The target was a polyprotein from an oomycete, or possibly one domain of it. Its binding site was a mostly helical surface, with a broad hydrophobic patch bordered by loops and acidic side chains.

Target sequence: MRMTLARKGLVDHIAIVKAENEWNDDWRAKDMKAFAIIAQGIEVEHQSKIRGANTAKQAWDLLREYYNRSNLQNRIALTRKLHDFKMEEGSNMASHLDRFGELVVAMEAVGDAMDESRQLVILLGSLPAEYETIVTVIENTKV

Starting minibinder, 64 residues: MTEEEFKEAVLFIAGYLMQSPEMFNEYNENGAFSELSGLSKEEVEKVARKNYKELLRIRREARQ

Predicted starting complex, target first:
Amino acid sequence: MRMTLARKGLVDHIAIVKAENEWNDDWRAKDMKAFAIIAQGIEVEHQSKIRGANTAKQAWDLLREYYNRSNLQNRIALTRKLHDFKMEEGSNMASHLDRFGELVVAMEAVGDAMDESRQLVILLGSLPAEYETIVTVIENTKV
Amino acid sequence: MTEEEFKEAVLFIAGYLMQSPEMFNEYNENGAFSELSGLSKEEVEKVARKNYKELLRIRREARQ
């Protein structure tokens, strides 16, 4: 997308702020072209992310903020939840597996799906000492 | 935790491993789940499959 804008001489429309009272007709026409290129370059389900934008730079900045914030913050929060995932006091295995399943689905949704071996490692590591016999047998069971 | 609660937990974990039939089969054929649960290998598979189906139902609801 950035290369397409550069090839058409439109990079300033995503790089600099120009007050609308300083726009001439040429700038306005090029800004509309840059905006159209941005809107055509994103998937239909993401069109709502730029709905409030009136300029190409506003649209570009909204998309960059959305992708940076939603991906990074969500992945950090989920990774922290995985690292700290422990069985709650007074809980039972059925409830614990339900909570773990919600975390598994959340990881899939952000593009970081875990394979079955990784899920098993995290699940076993989340169990309190009362389950040490189960953990030991599973860890030591030979192929 | 009671002995029954422990054995029930073993069967929930066995059901969880049915996501990977290869892993489930390895642990069940080696007698790991039978030793911990006190059930035959066939009984383990039957109960684990029931628990696995419930896990899948819950995950489908969580994805909505």
């Amino acid at each position: 997308m950035r290369m397409t804008l550069a090839r058409k001489g439109l990079v300033d429309h995503i790089a600099i702020v120009k007050a609308e009272n300083e726009w001439n007709d040429d700038w306005r026409a090029k800004d509309m072209k840059a905006f159209a290129i941005i809107a055509q370059g994103i998937e239909v389900e993401h069109q709502s992310k730029i709905r409030g934008a009136n300029t190409a730079k506003q649209a570009w900045d909204l998309l960059r903020e959305y992708y940076n914030r939603s991906n990074l913050q969500n992945r950090i929060a989920l990774t922290r939840k995985l690292h700290d995932f422990k069985m709650e006091e007074g809980s039972n295995m059925a409830s614990h597996l339900d909570r773990f399943g919600e975390l598994v689905v959340a990881m899939e949704a952000v593009g970081d799906a875990m394979d079955e071996s990784r899920q098993l490692v995290i699940l076993l590591g989340s169990l309190p000492a009362e389950y040490e016999t189960i953990v030991t047998v599973i860890e030591n069971t030979k192929v | 935790m009671t002995e029954e609660e422990f054995k029930e937990a073993v069967l929930f974990i066995a059901g969880y491993l049915m996501q990977s039939p290869e892993m489930f089969n390895e642990y069940n054929e080696n007698g790991a789940f039978s030793e911990l649960s006190g059930l035959s290998k066939e009984e383990v598979e039957k109960v684990a499959r029931k628990n696995y189906k419930e896990l899948l139902r819950i995950r489908r609801e969580a994805r909505q």

Binder helix 1 lay along the patch, with Ala9 against target Met93 and Tyr131, and Tyr16 against target Leu97 and Phe100. Helices 2 and 3 covered target Val137, Ile138 and Thr141, while helix 4 reached target Asp98, Val105 and Glu108. Below, every edit is in the binder, and residues numbered above 64 belong to the target. All structures and outcomes were computed and may not reflect real binding.

## Trial 1: position 63

For p.Arg63Ser, the predicted affinity improved over the starting design. At the end of helix 4, Arg63 had touched target Val105 and formed a salt bridge with Glu108. Serine made no lasting contact, but binder Met23 settled against target Glu116, Ser117 and Leu120. An exposed salt bridge can be worth little, and this new packing may have outweighed it. The edit was kept.

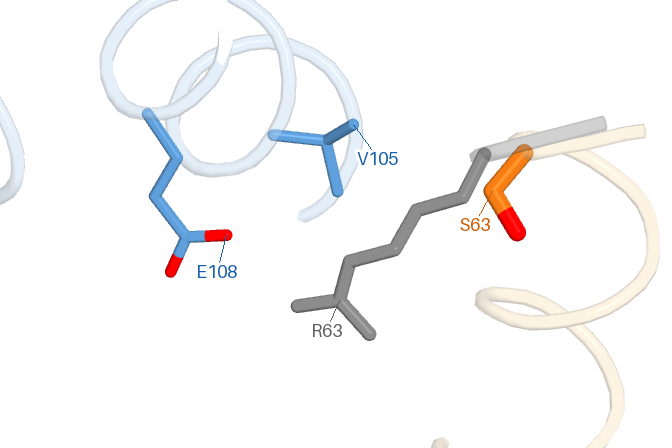
The p.Arg63Ser edit beside target Val105 and Glu108, with the old side chain gray, the new one orange and target residues blue. In every panel, a dashed line is a polar contact in that particular model; some don't hold up in repeat predictions, and the text doesn't count them.

## Trial 2: positions 19, 27, 33 and 55

The takeaway for p.Gln19Phe, p.Tyr27Trp, p.Phe33Leu and p.Leu55Phe together was that predicted binding deteriorated. Phe19 could not replace glutamine's hydrogen bond to target Gln119. Trp27 held Leu120 and Ile138 but let go of Thr141 and Val143, and Leu33 lost a faint touch on Ile138. Phe55 rested more firmly on Leu97. No single edit could be blamed, and the set was dropped.

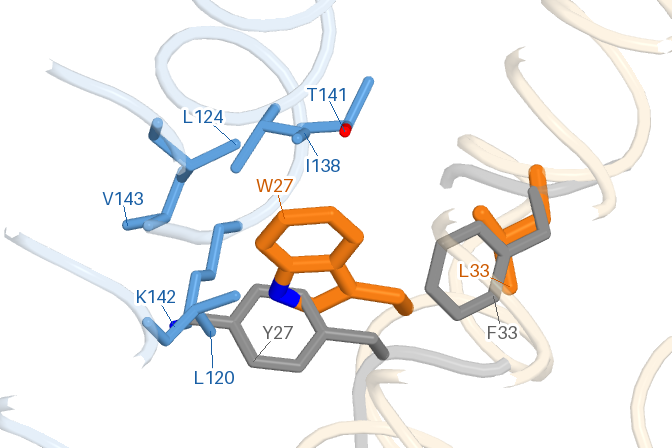
The p.Tyr27Trp and p.Phe33Leu edits near target Leu120, Ile138, Thr141 and Val143.

## Trial 3: position 27

The p.Tyr27Trp variant was predicted to bind far less favorably than the best design so far. Tyr27, in helix 2, had fitted among target Leu120, Ile138, Thr141 and Val143. Tryptophan again lost Val143, and as in trial 2, binder Asn30 lost its hydrogen bond to the Lys142 backbone. The larger ring probably pushed helix 2 off this target loop. Tyrosine stayed.

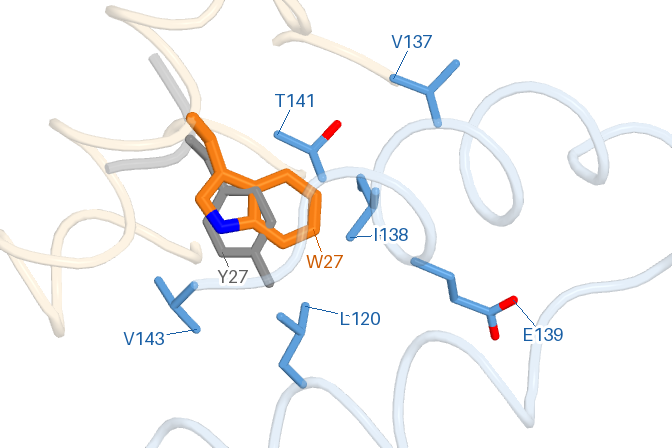
The p.Tyr27Trp edit among target Leu120, Ile138, Thr141 and Val143.

## Trial 4: position 9

With p.Ala9Tyr, predicted binding went down sharply. Alanine's methyl group had nestled between target Met93 and Tyr131, whereas the variant could not be placed on the target with confidence. Helix 1 probably passed too close here to admit an aromatic ring. The edit was discarded.

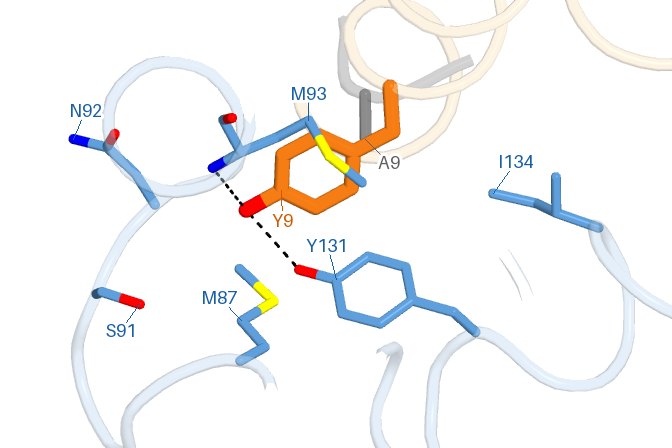
The p.Ala9Tyr edit near target Met93, Tyr131 and Ile134.

## Trial 5: positions 16, 17, 26 and 59

Carrying p.Tyr16Phe, p.Leu17Ala, p.Glu26Arg and p.Arg59Gln, the binder was predicted to bind worse than the best design so far. Phe16 remained in the hydrophobic patch but lacked the hydroxyl that had bonded to target Gln119. Ala17 was too short to reach Leu120. Arg26 kept Val143, and Gln59 kept Val105 while adding Gly101. The helix 1 losses were plausible causes, though neither was isolated. None of the edits was kept.

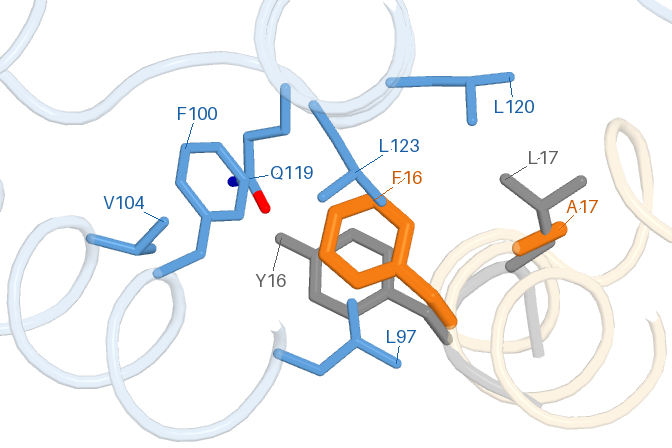
The p.Tyr16Phe and p.Leu17Ala edits facing target Leu97, Phe100, Gln119 and Leu120.

## Trial 6: position 35

For p.Glu35Trp, the predicted affinity showed a large decline. In helix 3, tryptophan leaned on target Val137 just as glutamate had, finding no new partner. Meanwhile, binder Glu26 and Tyr27 both lost Val143, suggesting that the added bulk disturbed the neighboring helix. Glutamate was retained.

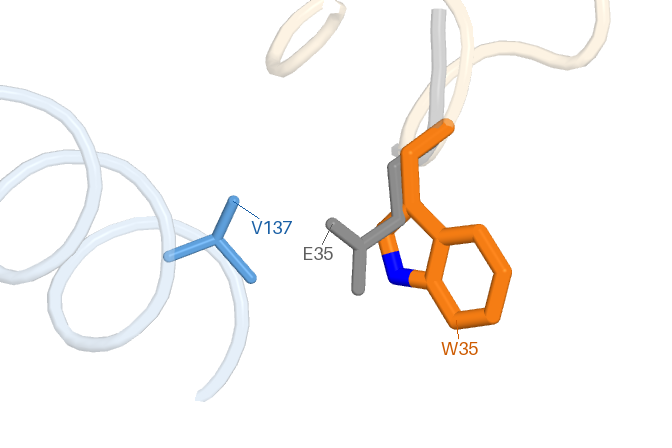
The p.Glu35Trp edit beside target Val137.

## Trial 7: positions 6, 17, 23 and 36

Taken together, p.Phe6Val, p.Leu17Tyr, p.Met23Leu and p.Leu36Thr made predicted binding deteriorate greatly. Val6 lost target Thr133, Thr36 lost Thr133 and Ile134, and Leu23 only grazed Leu120 where methionine had also covered Glu116 and Ser117. Tyr17 gained Ile138, but the shorter side chains may have left too much of the patch uncovered. The combination was set aside.

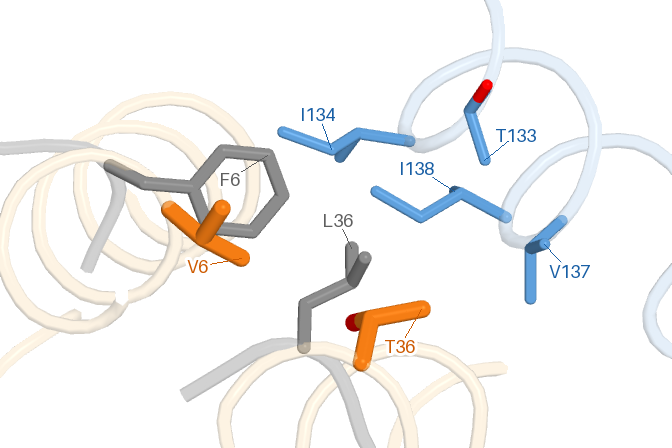
The p.Leu36Thr and p.Phe6Val edits against target Thr133, Ile134 and Val137.

## Trial 8: positions 6, 12, 17 and 36

The variant with p.Phe6Tyr, p.Phe12Gln, p.Leu17Phe and p.Leu36Trp was expected to bind far less favorably. Tyr6 moved from target Thr133 and Ile134 to Tyr131, and polar Gln12 kept Met93 but lost Ala94. Phe17 added Ile138, while Trp36 matched leucine's contacts. Binder Ser20 and Met23 came away from Glu116, so the larger rings may have shifted the fit. These edits were also dropped.

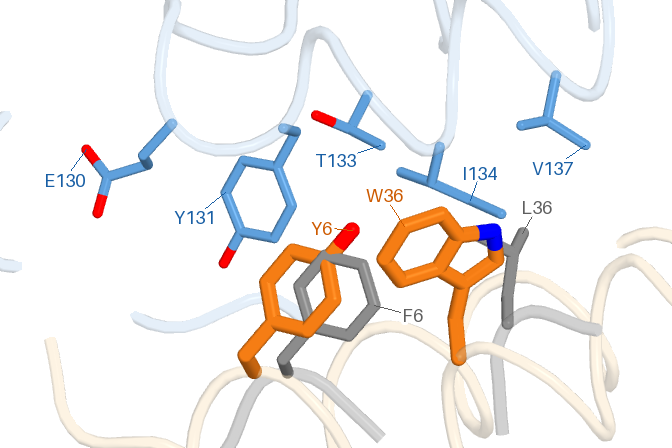
The p.Leu36Trp and p.Phe6Tyr edits near target Tyr131, Thr133, Ile134 and Val137.

## Trial 9: position 59

With p.Arg59His, predicted binding went down. Arginine had stretched from helix 4 to target Val105, whereas histidine met Gly101 instead. Its shorter, stiffer side chain may have suited this edge less well, although that small shift did not clearly explain the decline. The edit was not kept.

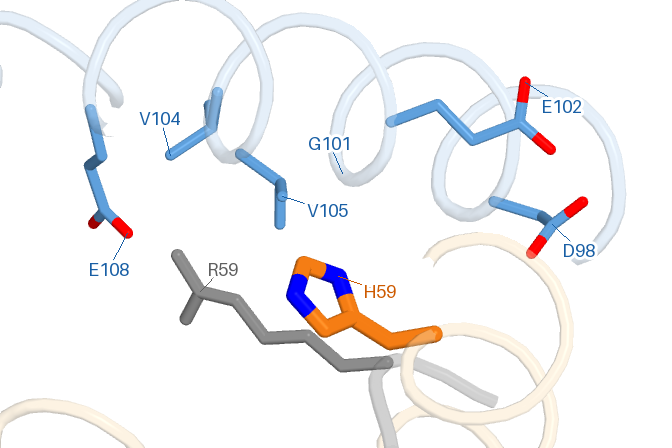
The p.Arg59His edit near target Gly101 and Val105.

## Trial 10: positions 16, 32, 33 and 59

Carrying p.Tyr16Arg, p.Ala32Glu, p.Phe33Ala and p.Arg59Phe, the binder was expected to bind far worse. No reliable arrangement of the complex emerged. Tyr16 had lain on target Leu97, Phe100 and Leu123, an unwelcoming setting for a charge, and Ala32 had sat against Thr141. Removing the Phe33 ring might also have loosened the binder's fold, while Phe59 replaced the arginine beside Val105. These effects could not be separated, and the set was discarded.

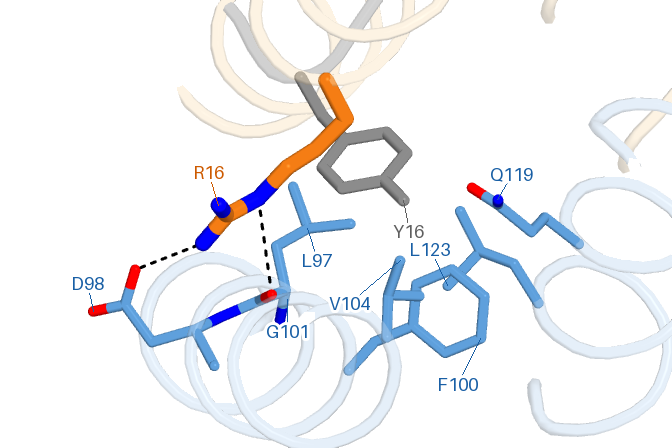
The p.Tyr16Arg edit facing target Leu97, Phe100, Gln119 and Leu123.

## Trial 11: position 55

For p.Leu55Ile, the computed affinity fell far below that of the best design so far. Leucine had brushed target Leu97 and Asp98, and isoleucine brushed only Leu97. Binder Arg59 even gained a hydrogen bond to Gln119, so the contacts did not explain the loss. Isoleucine branches close to the backbone, which might have strained helix 4. Leucine stayed.

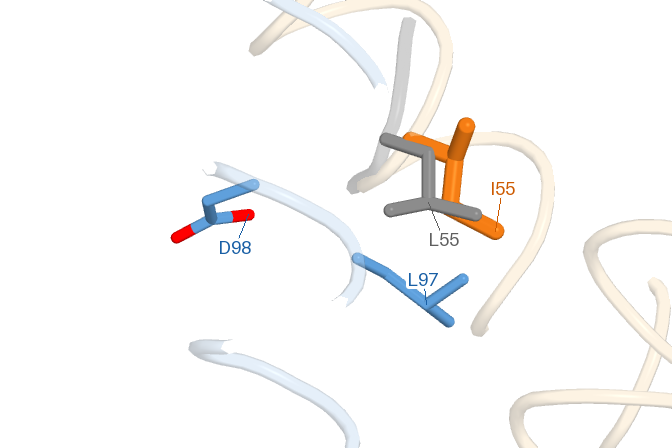
The p.Leu55Ile edit beside target Leu97 and Asp98.

## Trial 12: position 19

The takeaway for p.Gln19Glu was a severe deterioration in predicted binding. Gln19 had rested on target Glu116 and hydrogen-bonded to Gln119, but the variant had no dependable position on the target. Glutamate is nearly the same shape as glutamine, making repulsion from Glu116 a likely explanation. The edit was dropped.

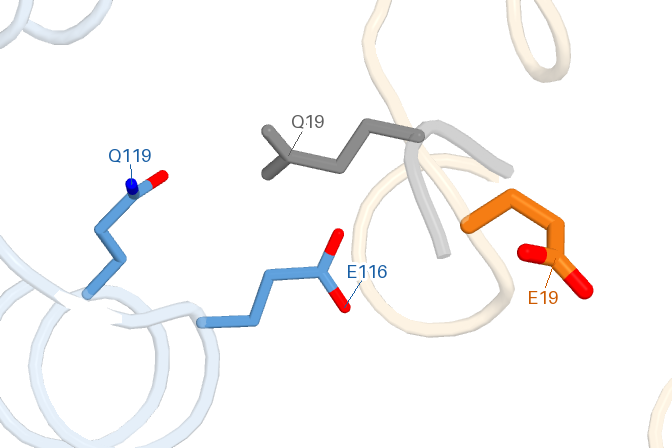
The p.Gln19Glu edit beside target Glu116 and Gln119.

## Trial 13: positions 6, 23, 26 and 59

The variant with p.Phe6Leu, p.Met23Leu, p.Glu26Lys and p.Arg59Gln was predicted to bind more favorably than the best design so far. Leu6 exchanged target Thr133 and Ile134 for Tyr131, Leu23 retained only Glu116, and Lys26 kept Val143. Gln59 skimmed Asp98 and Val105, while binder Leu55 settled onto Leu97.

These contacts offered no clear reason for the gain, although replacing glutamate with lysine may have suited the site's acidic border. Leu23 and Gln59 had each appeared in a losing combination, showing how little a group's result says about one member. All four edits were carried forward.

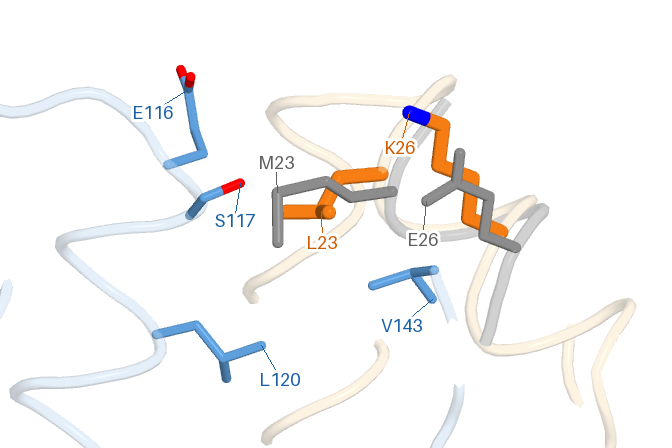
The p.Met23Leu and p.Glu26Lys edits near target Glu116, Ser117, Leu120 and Val143.

## Trial 14: position 9

With p.Ala9Arg, predicted binding dropped steeply. Arginine left alanine's place between target Met93 and Tyr131 and met Leu124 and Glu132 in an altered pose. Binder Leu6 lost Tyr131 too. Like tyrosine earlier, arginine seemed too large for this close approach. Alanine stayed.

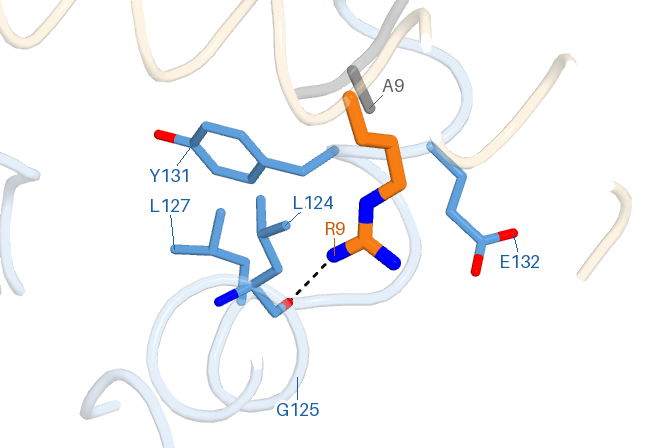
The p.Ala9Arg edit near target Leu124, Tyr131 and Glu132, with the old binder laid onto the new pose.

## Trial 15: position 27

Carrying p.Tyr27Leu, the binder was predicted to bind about as well as the best design so far. Leucine kept target Ile138, Thr141 and Val143, and binder Leu23 took over Leu120. Binder Tyr16 and Gln19 lost their hydrogen bonds to Gln119, while Ser20 gained one to Glu116. Position 27 thus appeared to need a fitting hydrophobic group more than a ring. With no gain, tyrosine was retained.

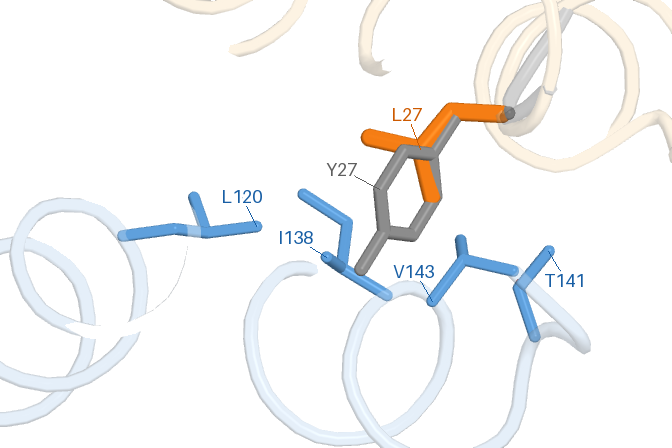
The p.Tyr27Leu edit among target Leu120, Ile138, Thr141 and Val143.

## Trial 16: position 20

For p.Ser20Met, the predicted affinity showed no real departure from the best design so far. From the loop after helix 1, methionine kept serine's contact with target Glu116 and reached Gln119. Binder Tyr16 and Gln19 again lost their hydrogen bonds to Gln119, so new packing may simply have offset lost polar contacts. The edit was not adopted.

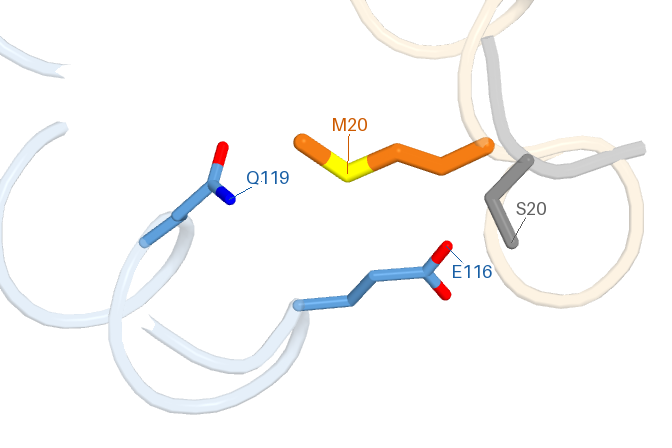
The p.Ser20Met edit beside target Glu116 and Gln119.

## Trial 17: positions 19, 23, 32 and 36

Together, p.Gln19Leu, p.Leu23Ala, p.Ala32Glu and p.Leu36Ile caused predicted binding to deteriorate sharply. The complex was too uncertain to assign contacts. The edits removed a hydrogen-bonding group near target Gln119, shortened a side chain on Glu116, put a charge beside Thr141 and reshaped the residue covering Thr133, Ile134 and Val137. Glu32 had also featured in trial 10, but was never tested alone. The set was discarded.

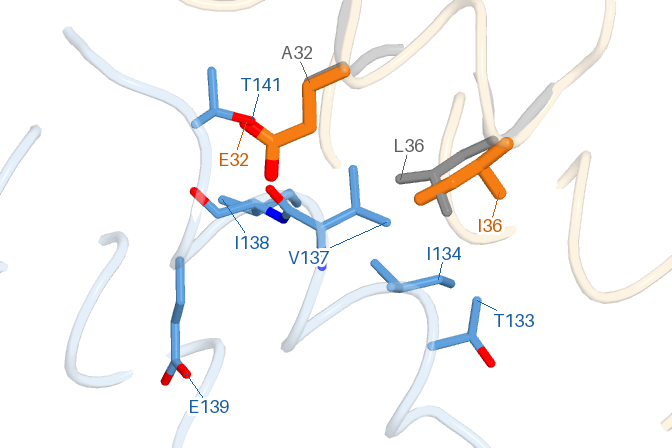
The p.Leu36Ile and p.Ala32Glu edits near target Thr133, Ile134, Val137 and Thr141, with the variant laid onto the earlier design's pose.

## Trial 18: position 58

In the modelled complex, the p.Ile58Arg variant was expected to bind more favorably than the best design so far. Isoleucine in helix 4 had touched target Asp98 without complementing its charge. Arginine preserved that contact and added a salt bridge. With other contacts unchanged, this pairing was the likely source of the gain. The edit was kept.

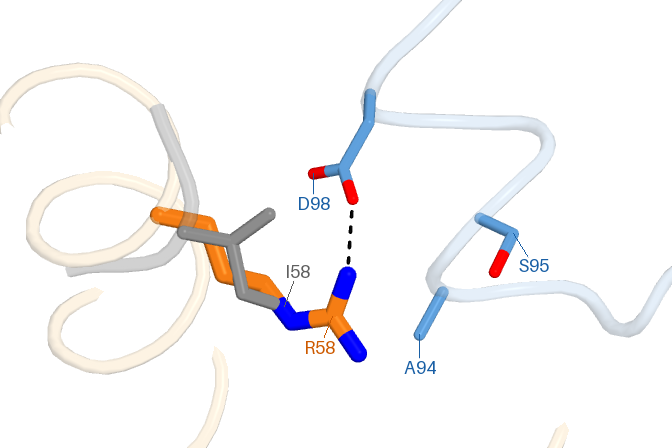
The p.Ile58Arg edit near target Ala94, Ser95 and Asp98.

## Trial 19: position 35

With p.Glu35Phe, predicted binding went far down. Glutamate had leaned on target Val137, but the variant yielded no trustworthy placement. As with tryptophan, a hydrophobic neighbor was apparently not enough to make a ring suitable here. Glutamate stayed.

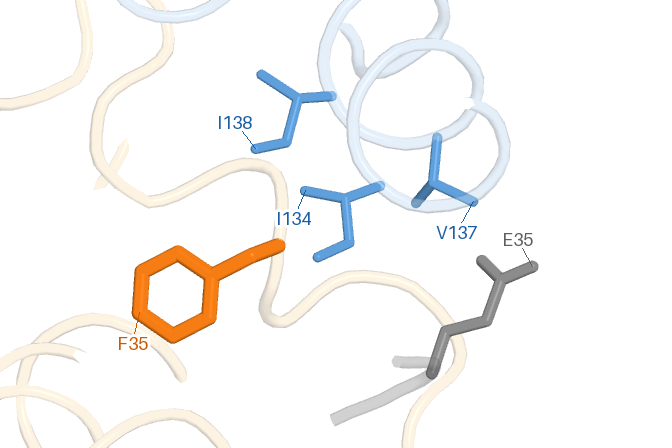
The p.Glu35Phe edit near target Ile134, Val137 and Ile138, with the variant laid onto the earlier design's pose.

## The final design

The best design overall came from trial 18 and carried p.Phe6Leu, p.Met23Leu, p.Glu26Lys, p.Ile58Arg, p.Arg59Gln and p.Arg63Ser. It was predicted to bind far better than the starting design, with a confidently modelled interface.

Final sequence: MTEEELKEAVLFIAGYLMQSPELFNKYNENGAFSELSGLSKEEVEKVARKNYKELLRRQREASQ

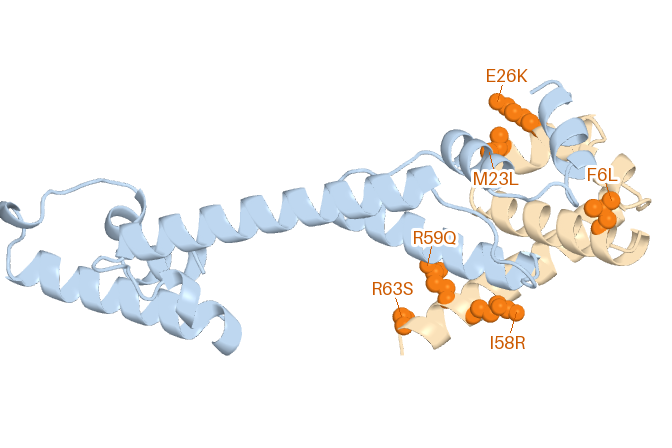
The whole final complex, with the target pale blue, the binder pale orange and side chains that differ from the start shown as orange spheres.

## What the predictions favored

The favored binder covered the hydrophobic patch closely. In helix 1, small Ala9 fitted against target Met93 and Tyr131, Leu6 and Val10 met Ile134, Phe12 and Ile13 met Met93, Tyr16 covered Leu97 and Phe100, and Leu17 reached Leu120. Tyrosine or leucine at binder position 27 suited target Ile138, Thr141 and Val143, while binder Leu36 covered target Thr133, Ile134 and Val137. Of these positions, only 9 and 27 were tested singly.

At the acidic border, the predictions favored neutral glutamine at binder position 19 beside target Glu116, and arginine at 58 opposite target Asp98. Serine at 63 was preferred to the original salt bridge. The binder changes to avoid were large side chains at 9, a negative charge at 19, tryptophan at 27, aromatic rings at 35, isoleucine at 55 and histidine at 59.